Mutating a nanobody against a RelE/ParE family toxin

The target is a type II toxin-antitoxin system RelE/ParE family toxin from Acidobacteriota.

Target sequence: MHELPLTADDHSVHSRGADTELAEAREWYAHQREDLDLEFMQSIDDAFSRIVANPHQYPNVYRSLRRCVVHRFPFAIFYELAVDEVKVIAVFHSRRDPERWKSRG

Starting nanobody, numbered sequentially along the chain: EVQLVESGGGLVQTGGSLRLSCTASGSISSFYNIGWYRQVPGTQYELVAGIISGDTIKYEDSVKGRFTISRDNAKNTLYLQMNSLKPEDTGMYYCAGSKRFSLKLSWGQGTQVTVSS

Predicted complex (target, then binder):
Amino acid sequence: MHELPLTADDHSVHSRGADTELAEAREWYAHQREDLDLEFMQSIDDAFSRIVANPHQYPNVYRSLRRCVVHRFPFAIFYELAVDEVKVIAVFHSRRDPERWKSRG
Amino acid sequence: EVQLVESGGGLVQTGGSLRLSCTASGSISSFYNIGWYRQVPGTQYELVAGIISGDTIKYEDSVKGRFTISRDNAKNTLYLQMNSLKPEDTGMYYCAGSKRFSLKLSWGQGTQVTVSS
């Protein structure tokens, strides 16, 4: 039991930076077209589902960071595996400067 | 907080069958992703079978055709029917699930499955 995730609030698995980036992207898509923000968030949720189903399926891209590409939108989720949890480090546009997410880790 | 409790593990001979149950203290339908994970001591946990993104059933390749996952929302119970068991299936089996827009998994306590030659 000690080796498995314990219950905690949802913020223990999402960094503040990643939450901010999600909120900014969602807001930007909301201004582009009706319901596009909802489609974006569904694609994020589907990516989250792929990560929880098999957290090890994506290889490390830098040190302990792994990258899951978001379907339909030019974003990626960068995350790490801790002993007892998946931790989202960043949600970045696919063409962003790599130094921005590497410095988060 | 929804609690998950597994049962149905035990010792069985190669070729045998077991049915695991996972009962939720609240609504099991509140999980967007829910499934069975296993861990062989000294290894990482892996999804064995899951109901992912609300309705998509996925199986690890090594159990495909032998294991069947099902969910009974009225009974707040997730099941794993395990047939044609092999020694390689030995491990601790956990029920775990996550809600929409979250990577936080809620885990049960686990149930041991041991398959003897």

All structures and binding outcomes here come from computed models of the complex and their scoring, not from measurement.

The first step makes Leu103→Pro in the nanobody's CDR3, and predicted binding is far weaker. Leu103 sits in a hydrophobic patch formed by the target's Phe48, Ile51, Val52, Val86 and Val88, whereas the proline variant cannot be placed reliably. Proline has less reach and restricts the backbone, so it probably compromises both packing and loop shape. The starting sequence remains the working design.

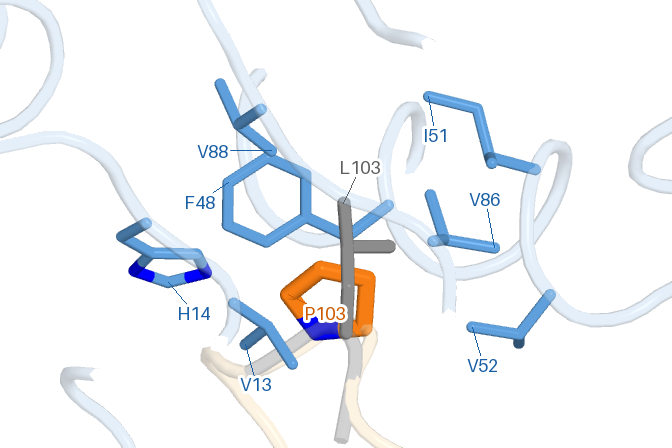
Leu103→Pro is overlaid on the earlier complex, with the old side chain gray, the new one orange, and target residues including Phe48, Val52 and Val88 blue. Here and below, any dashes link polar atoms that lie close in one sampled model; the text goes by what most predictions agree on, which may be fewer bonds.

Step 2 combines Ser53→Lys in CDR2 with Phe101→Asn and Leu103→Pro in CDR3, and ranks far worse. In the working design, Ser53 hydrogen-bonds to target Ser49, while Phe101 lies against target Met41 and Asp45. The variant has no dependable binding mode. Proline alone already does that, so we learn little about the other two mutations.

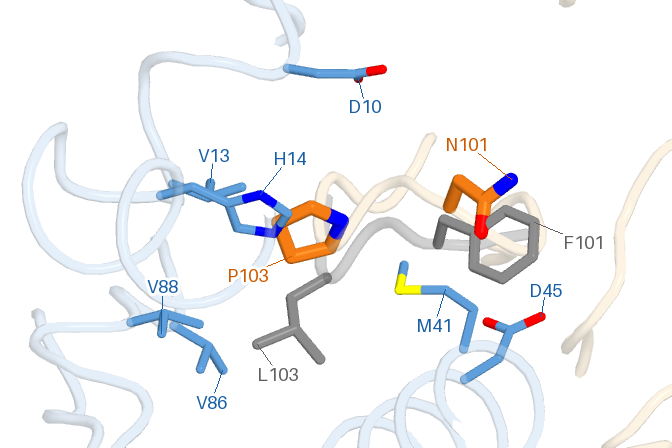
Leu103→Pro and Phe101→Asn are superposed on the earlier complex near target Met41, Asp45, Val86 and Val88.

Next, Tyr32→Ser in CDR1, Ile52→Tyr in CDR2 and Phe101→Ile are together computed to be unfavorable. Ser32 gives up the tyrosine's hydrogen bond to target Gln42 and only grazes Asp45. Tyr52 keeps contact with target Ser49 and Ala53, and Ile101 adds target Ile44 and Phe48. However, the nanobody shifts, and its framework residues Tyr37 and Gln44 lose their hydrogen bonds to the target's Val52 backbone and His56. No single mutation can be blamed, and none is kept.

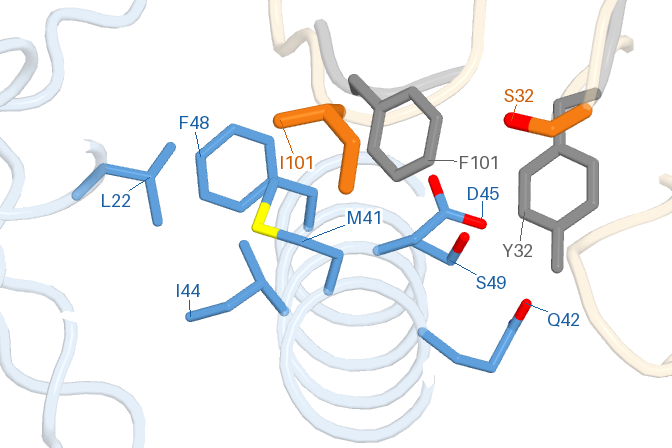
Phe101→Ile and Tyr32→Ser appear with target Met41, Gln42, Ile44, Asp45 and Phe48.

Lys104→Tyr in CDR3 leaves predicted binding about the same. The lysine only brushes target Ser12, while the tyrosine rests against Thr7 and Ala8. The nanobody also moves, and its framework Tyr45 leaves target Pro55, perhaps offsetting the new contacts. Lys104 stays.

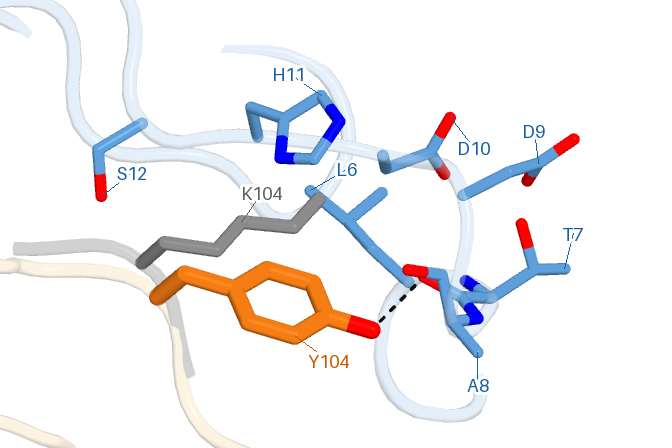
Lys104→Tyr is shown beside target Thr7, Ala8 and Ser12.

Arg100→Lys, also in CDR3, is expected to hurt. Arginine makes a salt bridge with target Asp45 and a hydrogen bond to Gln42, but lysine merely leans on Asp45. Both are positive, so the reach and hydrogen-bonding geometry of the guanidinium group seem to matter beyond charge. Arginine is retained.

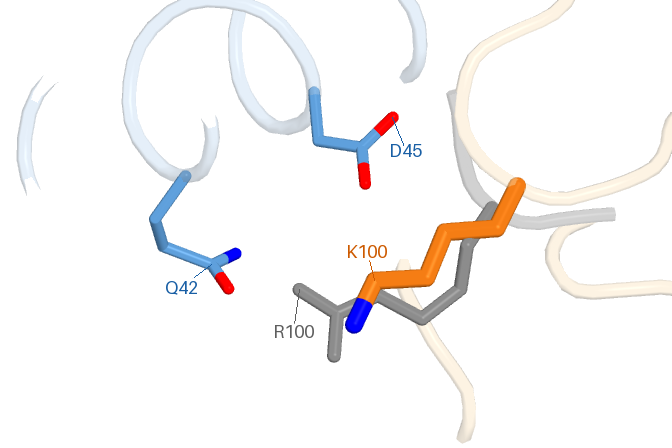
Arg100→Lys is drawn with target Gln42 and Asp45.

In step 6, Ile52→Leu joins the CDR3 mutations Ser98→Lys and Lys104→His, and the result is far inferior by the score. Originally, Ile52 covers target Ser49 and Ala53, while Ser98 and Lys104 scarcely reach the target. With no trustworthy placement of the variant, the contacts cannot explain the loss, and the set is dropped.

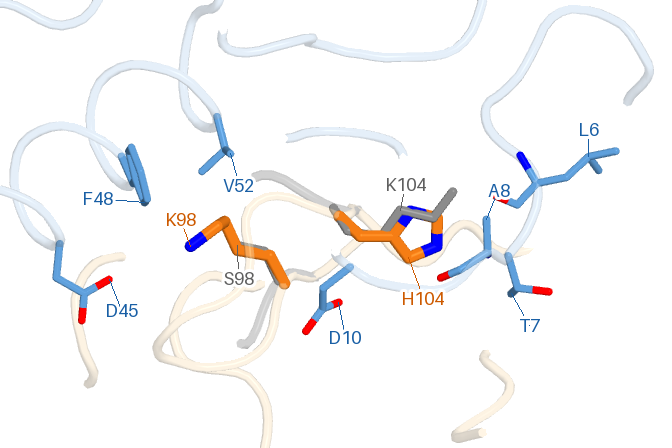
Lys104→His and Ser98→Lys are overlaid on the earlier complex near target Thr7, Ala8, Phe48 and Val52.

With Phe101→Gly, the ranking is essentially unchanged. The ring's packing against target Met41 and Asp45 goes, as does the backbone hydrogen bond to Asp45. Meanwhile, the nanobody's Ser53 gains a hydrogen bond to target Asp46, and Arg100 settles against Asp45, which may compensate. The ring appears dispensable, though the working design keeps it at this step.

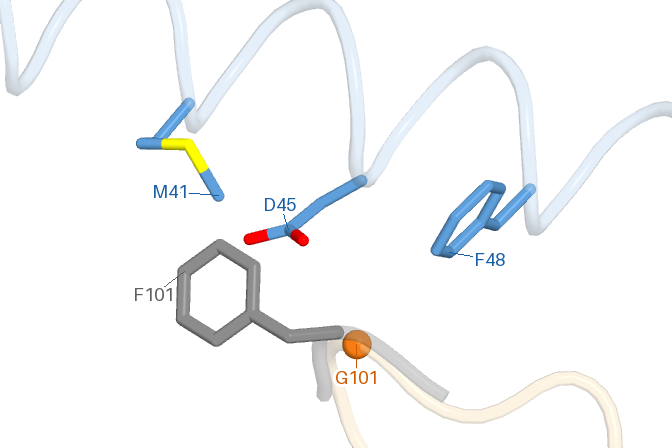
Phe101→Gly is seen with target Met41, Asp45 and Phe48.

Ser98→Tyr on its own is computed to be strongly unfavorable. The serine makes only glancing contact with target Val52, yet the tyrosine variant yields no reliable complex. This suggests a structural role for Ser98, perhaps in positioning CDR3, that a bulky ring cannot fill. The serine stays.

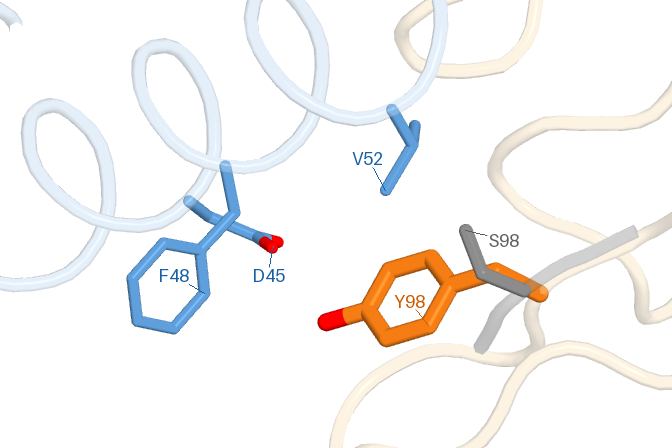
Ser98→Tyr is superposed on the earlier complex beside target Asp45, Phe48 and Val52.

Step 9 brings Ser53→His together with Ser98→Trp and Ser102→Lys in CDR3, and predicted binding is much weaker. Of these serines, Ser53 hydrogen-bonds to target Ser49, and the others only skim the surface. The variant cannot be positioned with confidence and is discarded. Another large ring at 98 is a plausible cause, but it is not isolated here.

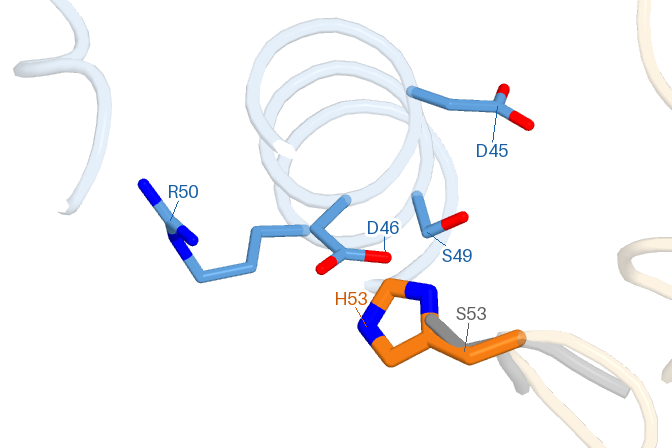
Ser53→His is laid over the earlier complex near target Asp45, Asp46, Ser49 and Arg50.

Leu103→Ile ranks better. Isoleucine keeps the contacts with target Phe48, Ile51, Val52, Val86 and Val88, adds the loop residues Val13 and His14, and makes a backbone hydrogen bond to His14. The nanobody's Tyr45 also picks up target Asp84. The two side chains are equal in size, so branching closer to the backbone probably suits this patch and its neighboring loop. This becomes the working design.

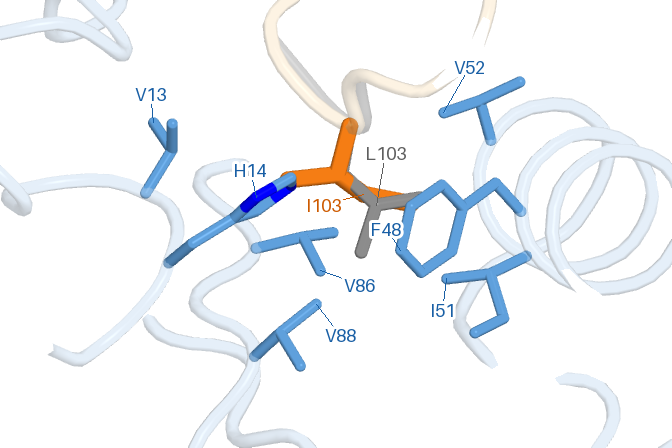
Leu103→Ile is shown among target Val13, His14, Phe48, Ile51, Val52, Val86 and Val88.

Asn33→Ser in CDR1 is expected to hurt considerably. Serine preserves the hydrogen bond to target Ser49 but loses asparagine's packing against Ser49 and Val52. The nanobody shifts, breaking the hydrogen bonds from its Gln44 to target His56 and from its Ile103 backbone to His14. Asparagine's fit may therefore help seat the whole interface, and it is retained.

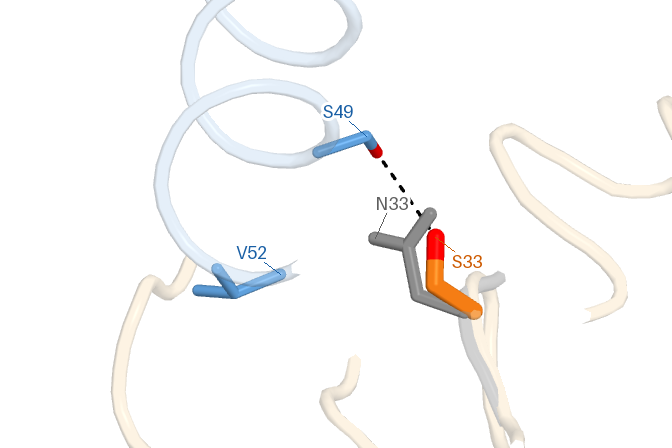
Asn33→Ser appears beside target Ser49 and Val52.

Step 12 makes Asn33→Gln, Ile103→Met and Lys104→Val, and ranks far below the working design. It alters the asparagine at target Ser49, the isoleucine in the hydrophobic patch, and a lysine that now rests on target Val13. No credible complex emerges to show which change matters most, and none is carried forward.

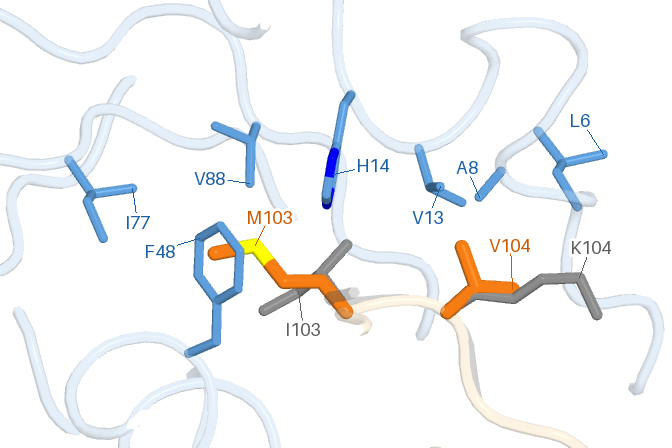
Ile103→Met and Lys104→Val are overlaid on the earlier complex near target Val13, His14, Phe48 and Val88.

With Tyr32→Trp, Ile52→Leu and Phe101→Met together, predicted binding is stronger. Trp32 stays against target Asp45 but lacks the hydrogen bonds that Tyr32 makes to Gln42 and Asp46 in the working design. Leu52 loosens its contact with target Ser49 and Ala53. Met101 keeps phenylalanine's contacts and extends to target Leu22 and Ile44, while Arg100 adds packing against Asp45. Flexible methionine may follow this nonpolar helical surface better than a rigid ring, but the gain belongs to the set. All three enter the working design.

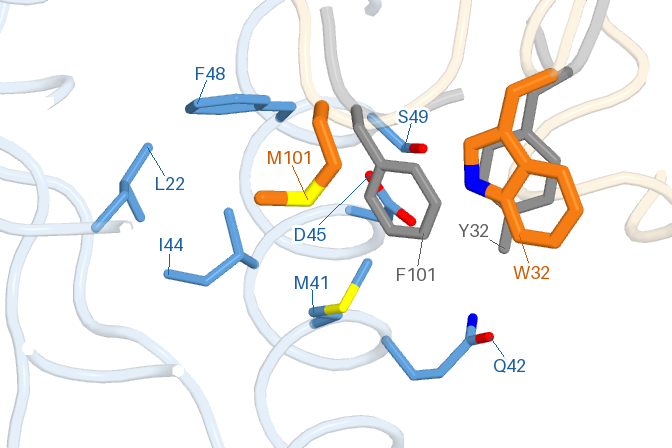
Phe101→Met and Tyr32→Trp are drawn with target Leu22, Met41, Gln42, Ile44 and Asp45.

The reversion Ile103→Leu is inferior by the score. Leucine still occupies the hydrophobic patch, but it loses target Val13 and His14, including the backbone hydrogen bond, and the nanobody moves. This mirrors the earlier comparison and supports the idea that isoleucine's advantage lies in engaging that loop. Ile103 stays.

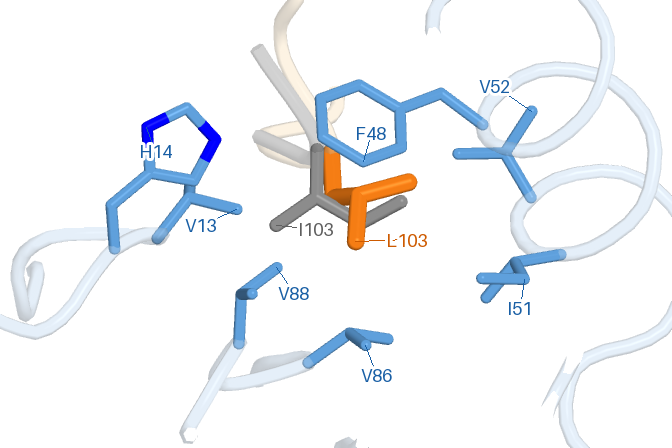
Ile103→Leu is seen among target Val13, His14, Phe48, Val52 and Val88.

Step 15 combines Ser53→Ala, Ile103→Leu and the CDR3 mutation Leu105→Lys, and is computed to be unfavorable. Alanine lacks the hydroxyl that bonds to target Asp46 and Ser49. Leu103 gains a backbone hydrogen bond to target Ser12 but loses Val13, His14 and Val88. Lys105 stays against target Val52 and adds a hydrogen bond to its backbone, while in the shifted complex Arg100 loses its bond to target Gln42. Leucine at 103 is already costly alone, so the other mutations' effects are unclear. None is kept.

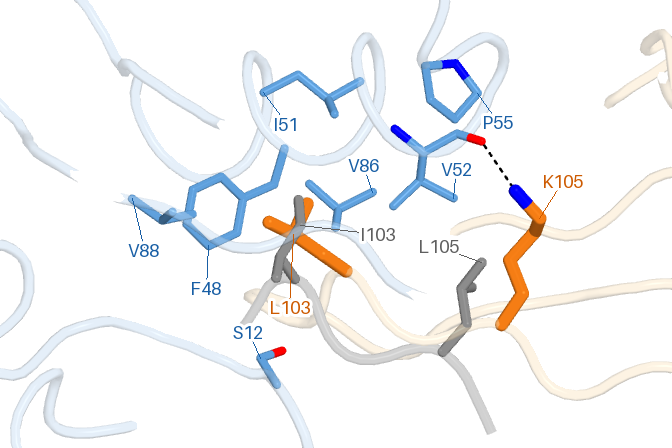
Ile103→Leu and Leu105→Lys are shown with target Ser12, Phe48, Val52 and Pro55.

Ser98→Gly ranks far worse. The serine's faint contact with target Val52 gives way to no consistent contact, and the nanobody adopts a different binding arrangement. Since removing and enlarging the side chain are both costly, crowding alone is an insufficient explanation. Serine more likely supports the conformation of CDR3, and it stays.

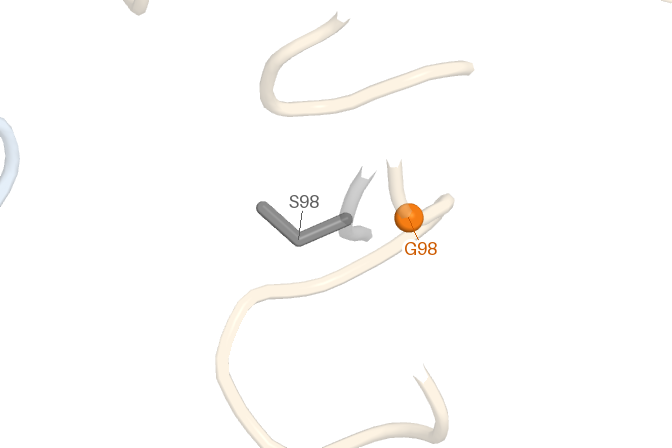
Ser98→Gly is shown with the old nanobody superposed on the new placement and no target residue near enough to draw.

Ser53→Gly is computed to be about neutral. The hydrogen bonds to target Asp46 and Ser49 disappear, leaving only a light touch on Ser49. They may contribute little overall, as is common when water can satisfy the same groups. The working design is unchanged.

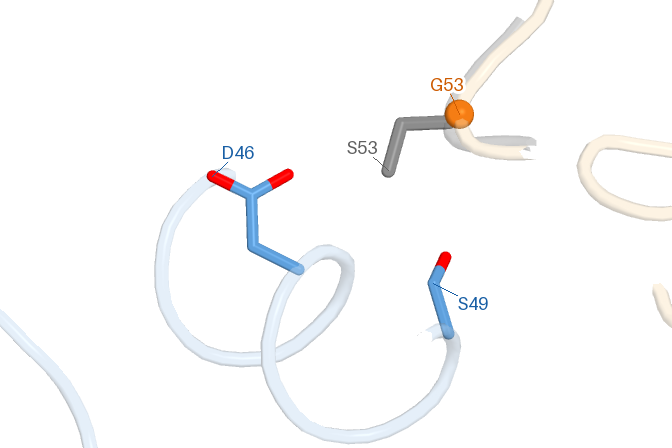
Ser53→Gly appears beside target Asp46 and Ser49.

The best design overall comes from step 13 and carries Tyr32→Trp, Ile52→Leu, Phe101→Met and Leu103→Ile. It ranks far better than the start, and its interface is predicted with confidence.

Final sequence: EVQLVESGGGLVQTGGSLRLSCTASGSISSFWNIGWYRQVPGTQYELVAGILSGDTIKYEDSVKGRFTISRDNAKNTLYLQMNSLKPEDTGMYYCAGSKRMSIKLSWGQGTQVTVSS

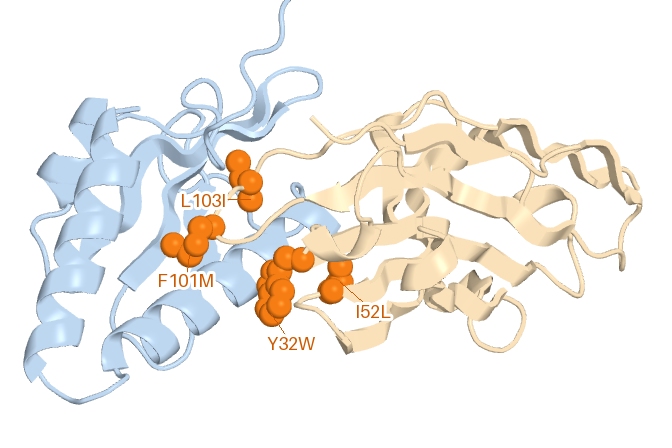
The whole final complex shows the target in pale blue and the nanobody in pale orange, with side chains that differ from the start as orange spheres.

Against this target, the predictions favor a CDR3 that combines hydrophobic fit with a specific charged contact. Isoleucine is preferred at nanobody position 103, where it spans the target patch around Phe48 and Val52 and reaches Val13 and His14. Arginine at 100 suits target Asp45 and Gln42. Outside that loop, asparagine at 33 fits against target Ser49 and Val52, while the unmutated framework residues Tyr37, Gln44 and Leu47 meet target Val52, His56 and Ala53. Methionine at 101, tryptophan at 32 and leucine at 52 are favored as a group, and serine is preferred at 98 despite its minimal contact.

In the backgrounds tried, the models tolerate glycine at 53 or 101 and tyrosine at 104. They argue against proline or a return to leucine at 103, lysine at 100, shortening Asn33 to serine, and either glycine or a bulky side chain at 98.